# Designing a minibinder for toxin HigB-1

The target is toxin HigB-1 from Pseudomonadota: MAIQSFSCPDTEELFTTGKNARFANIRDVAIRKLTQLDAAPTVVFMKMPPGNDLKFYDGAWHVRIKQQWRLIFKWGDAGPYDVRIDDPH

The starting minibinder is: MSIFERFVRKLEKVRDKDDFYDVMDEFTVEELFELAKEGLRRIKEERDPRIEKLARLFVFLVRALEETGGFEGSEEFNRVKEEFLRIVR

All structures and binding outcomes here are a model's in silico predictions, not measurements.

1. What does Y21F, in the binder's second helix, do? Predicted affinity increases. Tyr21 lies against the target's Pro50, Gly51 and Arg64, and Phe21 keeps these neighbors while adding Asp53. Nearby, the binder's Asp18 gains a salt bridge to target Arg70, and its Asp19 and Asp22 gain hydrogen bonds to target Gln67. Losing the hydroxyl may let the helix settle a little differently. This variant becomes the parent, the best design so far, on which the next change is made.

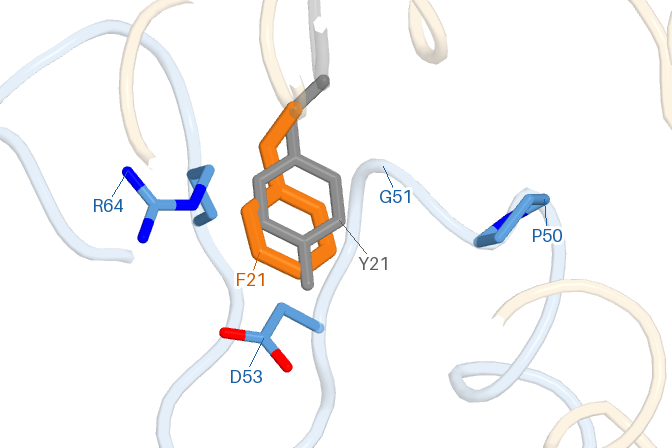
Y21F beside target Pro50, Gly51, Asp53 and Arg64, with the old side chain in gray, the new one in orange and target residues in blue. Throughout, dashed lines are the polar contacts of just the one model drawn; the discussion ignores those that don't recur across predictions.

2. How does the binder take A64I/T68M, in its fourth helix? This pair is expected to hurt badly. In the parent, Ala64 grazes the target's Pro50, while Thr68 rests against Met48 and Pro50. With the larger side chains, the model cannot place the binder reliably. Crowding is a plausible cause, though either change could be responsible, and both are dropped.

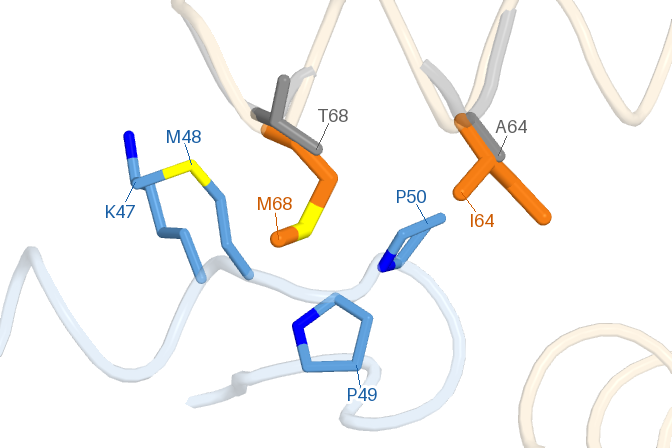
A64I/T68M laid onto the parent's pose, near target Lys47, Met48, Pro49 and Pro50.

3. Does D18E, in the second helix, make a difference? Predicted affinity stays about the same. Like Asp18, Glu18 forms salt bridges with the target's Arg64 and Arg70 and lies against Gln67. These long, flexible partners can apparently meet a carboxylate at either length. The parent keeps Asp18.

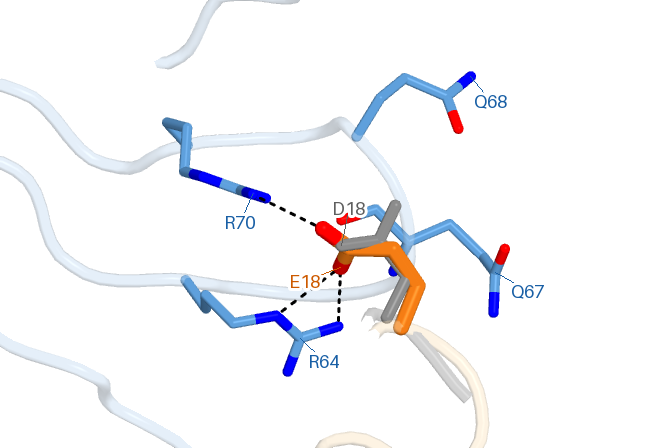
D18E with target Arg64, Gln67, Gln68 and Arg70.

4. What about D25Q, farther along that helix? The variant is less likely to bind, by the model. The binder's Asp25 forms salt bridges with the target's Arg32 and Lys33 and sits against Gly51. Glutamine is polar but uncharged, and no dependable complex emerges with it. The lost attraction to this basic patch is a likely reason, and Asp25 stays.

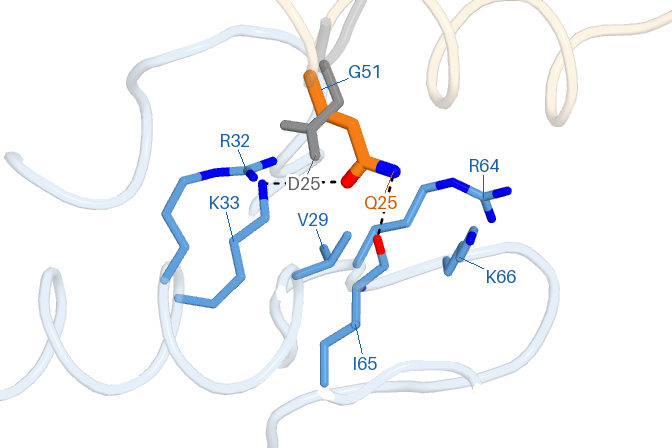
D25Q among target Arg32, Lys33, Gly51 and Arg64.

5. How does A64S, in the fourth helix, fare? It is expected to enhance affinity. The binder's Ser64 only brushes the target's Pro50, just as Ala64 does. Serine adds a hydroxyl with little bulk, but it makes no new bond to the target, so the contacts leave the gain unexplained. Ser64 is carried forward.

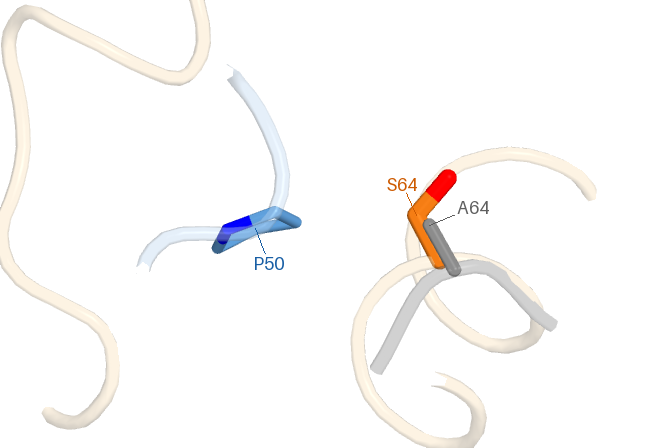
A64S next to target Pro50.

6. What happens with D18E/V29T/G70A, spread over the second helix, the third helix and a loop? Predicted affinity is higher. Glu18 keeps the salt bridges to target Arg64 and Arg70 and extends its contact from Gln67 to Gln68, though Asp18's backbone hydrogen bond with Arg64 is absent. The binder's Val29 rests on target Pro49, whereas Thr29 lightly touches Met48, Pro49 and Pro50. Ala70 grazes target Met48, where Gly70 has no steady contact, and the binder's Leu65 now meets Pro50. D18E alone was neutral earlier, so the gain may involve the other changes or the combination. All three enter the parent.

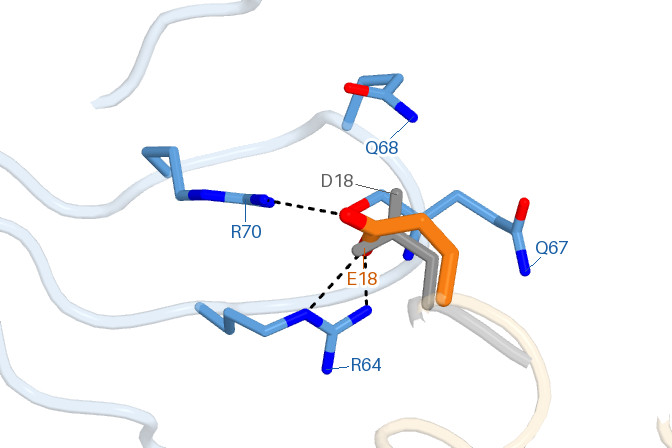
D18E with target Arg64, Gln67, Gln68 and Arg70.

7. What comes of E18Y/D19E/M24R, all in the second helix? Predicted affinity falls sharply. In the parent, Glu18 pairs with target Arg64 and Arg70, Asp19 hydrogen-bonds to Gln67, and Met24 lies on Pro50. The variant removes an acid, lengthens another and puts a positive charge at a nonpolar contact. Its placement is too uncertain to show which matters most, and the parent stands.

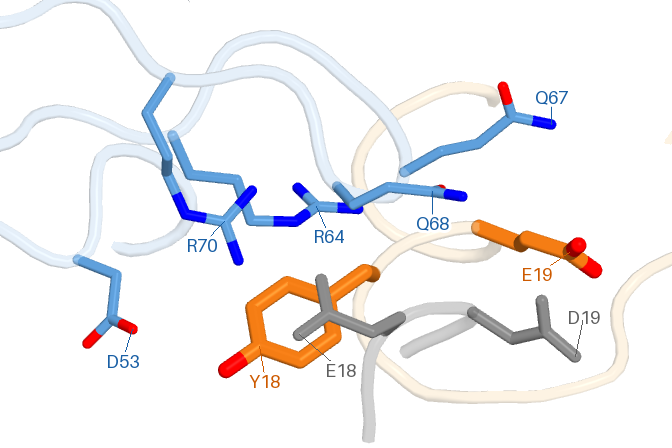
E18Y and D19E near target Asp53, Arg64, Gln67 and Arg70.

8. What if F21Y returns tyrosine to the second helix? The model expects essentially no change in affinity. Both rings lie against the target's Gly51, Asp53 and Arg64. The benefit of phenylalanine in the first variant therefore seems to depend on the surrounding sequence, since the hydroxyl is tolerated here. Phe21 is retained.

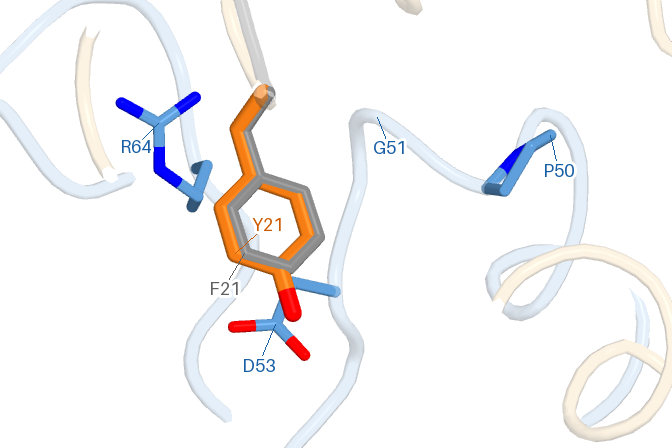
F21Y beside target Pro50, Gly51, Asp53 and Arg64.

9. Does F20A/E66D, in the second and fourth helices, alter the prediction? Yes, the pair is expected to help. Neither binder position touches the target steadily, before or after, but the neighboring Phe21 regains contact with target Pro50. A small adjustment within the binder could be responsible, although the effect is indirect and cannot be assigned to either change. Both are kept.

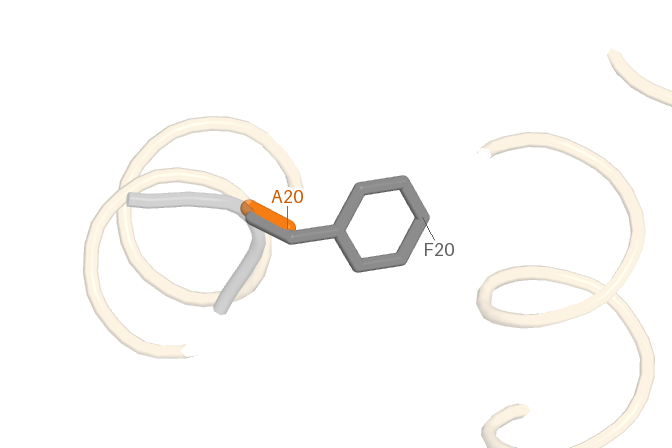
F20A, with no target residue close enough to be drawn.

10. How does E18G/F21I, in the second helix, turn out? It is expected to reduce affinity greatly. Gly18 merely brushes target Arg64, giving up Glu18's salt bridges to Arg64 and Arg70 and its contacts with Gln67 and Gln68. Ile21 still meets Gly51 and Arg64 but lacks the ring's reach to Pro50 and Asp53. The binder's Asp19 also loses its hydrogen bond to target Gln67. Binder Glu67 no longer sits near the like-charged target Asp53, but any relief seems outweighed. Neither change is adopted.

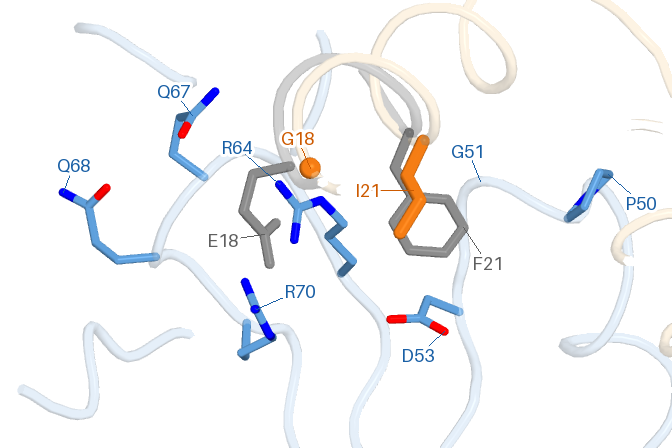
E18G/F21I with target Pro50, Gly51, Asp53, Arg64 and Arg70.

11. What is the effect of D25L, in the same helix? The variant is far less likely to bind, by the model. The parent's Asp25 makes a salt bridge with target Lys33, and with leucine there the model finds no convincing arrangement of the two proteins. A hydrocarbon side chain offers lysine's charged tip neither an opposite charge nor a hydrogen bond, which probably explains the loss. Asp25 remains.

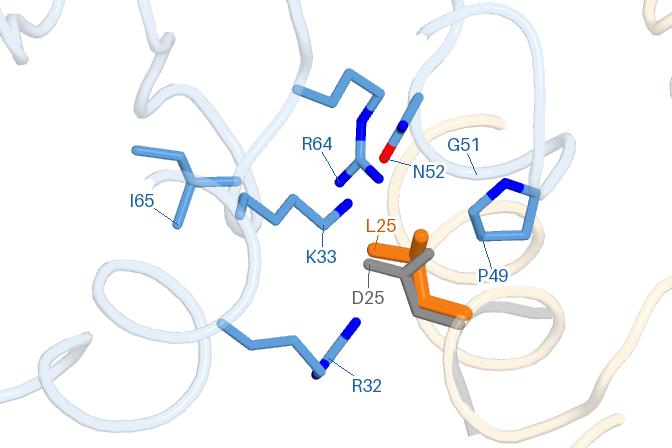
D25L laid onto the parent's pose, near target Arg32, Lys33, Gly51 and Asn52.

12. Where does F21V, also in the second helix, lead? Predicted affinity decreases steeply. Like isoleucine, Val21 keeps target Gly51 and Arg64 but loses Pro50 and Asp53. The binder's Glu18 also parts from target Gln67 and Arg70, and Asp19 loses its hydrogen bond to Gln67. With only one change made, this suggests that the broad aromatic ring both covers the surface and holds the nearby acids in position. The parent keeps Phe21.

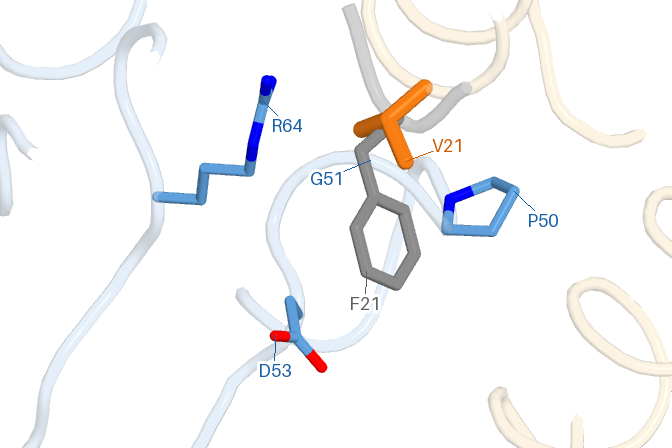
F21V beside target Pro50, Gly51, Asp53 and Arg64.

13. How does D25Q fare in the present parent? Predicted affinity is much lower. This time there is a modelled complex to inspect: Gln25 hydrogen-bonds to target Lys33 and to the backbone of Ile65, in place of Asp25's salt bridge with Lys33. The binder's Met24 also loses contact with Pro50. Neutral hydrogen bonds appear to be a poor substitute for the charge pair, and the change is again set aside.

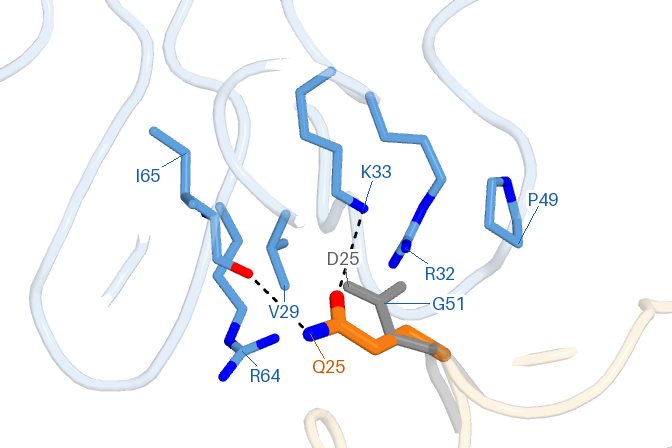
D25Q among target Arg32, Lys33, Arg64 and Ile65.

14. What does D22S, in the second helix, bring? It is expected to hurt considerably. The binder's Asp22 forms a salt bridge with target Arg64, lies against Lys66 and hydrogen-bonds to Gln67, including its backbone. Ser22 offers only a hydrogen bond to Arg64, and binder Asp19 loses its bond to Gln67 too. Serine seems to lack both the charge and the reach to tie these residues together, so Asp22 stays.

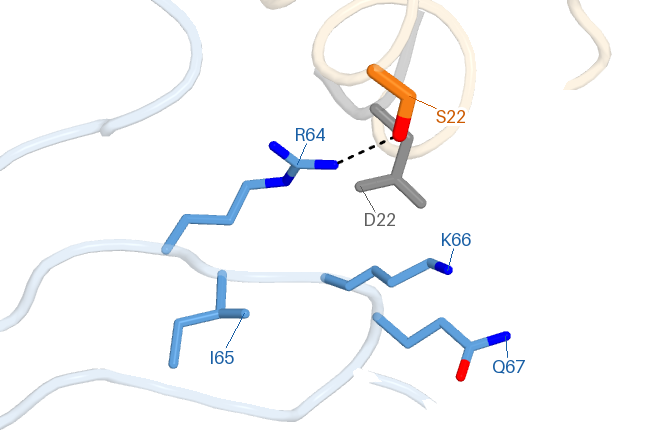
D22S with target Arg64, Ile65, Lys66 and Gln67.

15. What follows from E18R/D19F/S64D, across the second and fourth helices? Predicted affinity drops a long way, and no trustworthy complex is found. Arg18 puts a positive charge where Glu18 pairs with target Arg64 and Arg70. Phe19's side chain cannot replace Asp19's hydrogen bond to Gln67, and the binder's Asp64 brings a charge to where serine skims Pro50. Repulsion from the arginines is plausible, but the effects cannot be separated. None is kept.

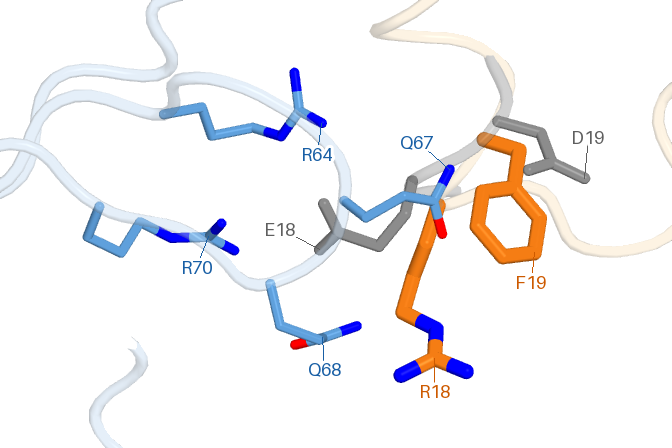
E18R and D19F laid onto the parent's pose, near target Arg64, Gln67, Gln68 and Arg70.

16. How does the design respond to L32K, in the third helix? The change is expected to reduce affinity severely. The binder's Leu32 is among the side chains gathered around target Pro50, and with lysine the model cannot settle on a binding position. Burying a charge against the nonpolar proline ring would be costly, and it might also disturb the binder's own packing. Leu32 is retained.

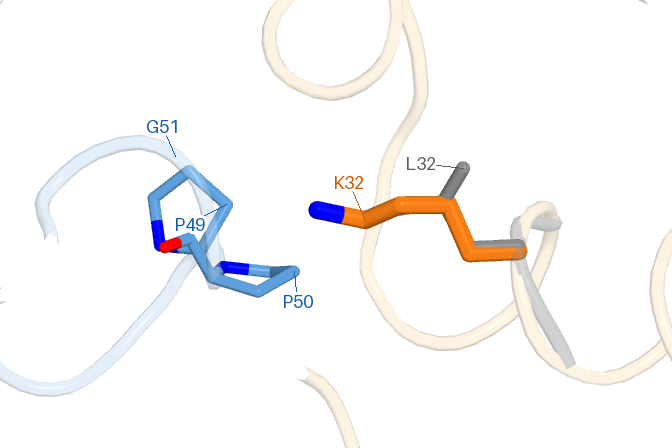
L32K laid onto the parent's pose, beside target Pro49, Pro50 and Gly51.

17. What about E18W/D25S, in the second helix? By the model, binding becomes much less likely. The parent uses Glu18 to engage target Arg64 and Arg70, and Asp25 to engage Lys33. Neither bulky tryptophan nor small serine can form those salt bridges, and the variant has no reliable placement. Losing the acids probably matters, though each one's share is unknown. The parent is unchanged.

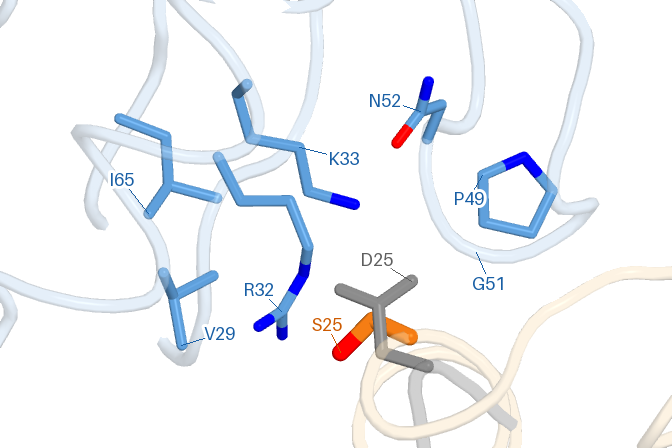
D25S near target Arg32, Lys33, Gly51 and Asn52.

18. What does D25F do in that helix? Predicted affinity is far lower. Phenylalanine cannot reproduce Asp25's salt bridge with target Lys33, and the model offers no credible complex. Glutamine, leucine and phenylalanine differ in shape and polarity, yet each is unfavorable as a single change here, which points to the missing negative charge. Asp25 stays.

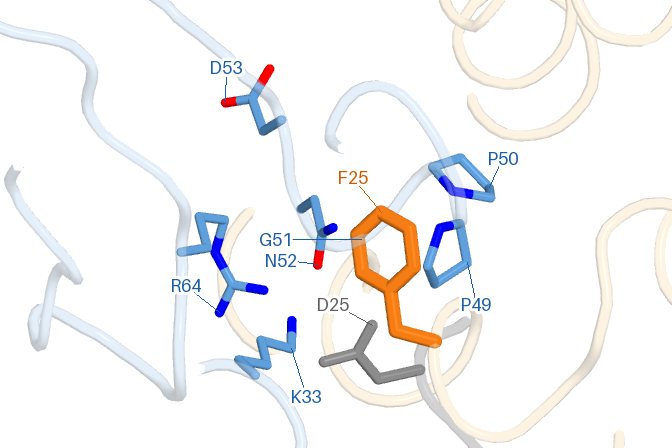
D25F laid onto the parent's pose, near target Lys33, Pro50, Gly51 and Asn52.

The best design overall is variant 9, which differs from the start by D18E/F20A/Y21F/V29T/A64S/E66D/G70A. Its predicted affinity is far higher than the starting design's, and its interface is modelled with confidence.

Its sequence is: MSIFERFVRKLEKVRDKEDAFDVMDEFTTEELFELAKEGLRRIKEERDPRIEKLARLFVFLVRSLDETGAFEGSEEFNRVKEEFLRIVR

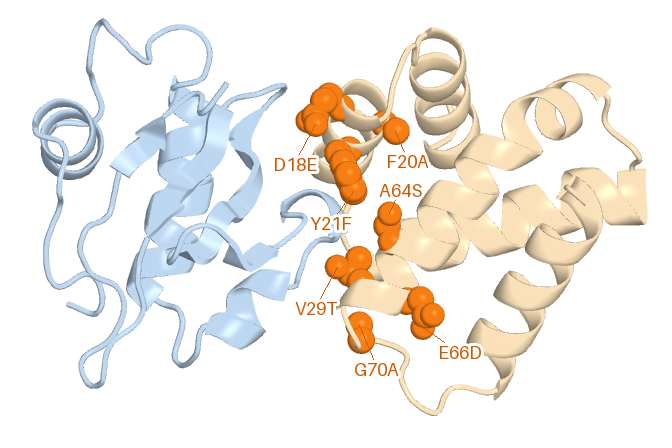
The whole final complex, with the target in pale blue, the binder in pale orange and the side chains that differ from the start as orange spheres.

For HigB-1, the predictions favor a helix that presents acids to the target's basic residues. On the binder, that means Glu or Asp at 18 for Arg64 and Arg70, Asp22 for Arg64 and Gln67, and Asp25 for Lys33, supported by Asp19's hydrogen bond to Gln67. Among these acids, position 21 does best with an aromatic ring, Phe or Tyr, over target Gly51, Asp53 and Arg64.

The predictions also favor a largely nonpolar cradle for target Pro50, formed by the binder's Phe21, Met24, Leu32, Leu65 and Thr68, with Thr68 and Ala70 reaching target Met48. At its edge, binder position 64 is best served by serine among the residues tried.

The changes to avoid, by the model, are neutral replacements for Asp22 or Asp25, a small branched side chain at 21, and lysine at 32. Removing the acid at 18, or enlarging binder positions 64 and 68, also looks unfavorable, although those changes were tried only in combinations.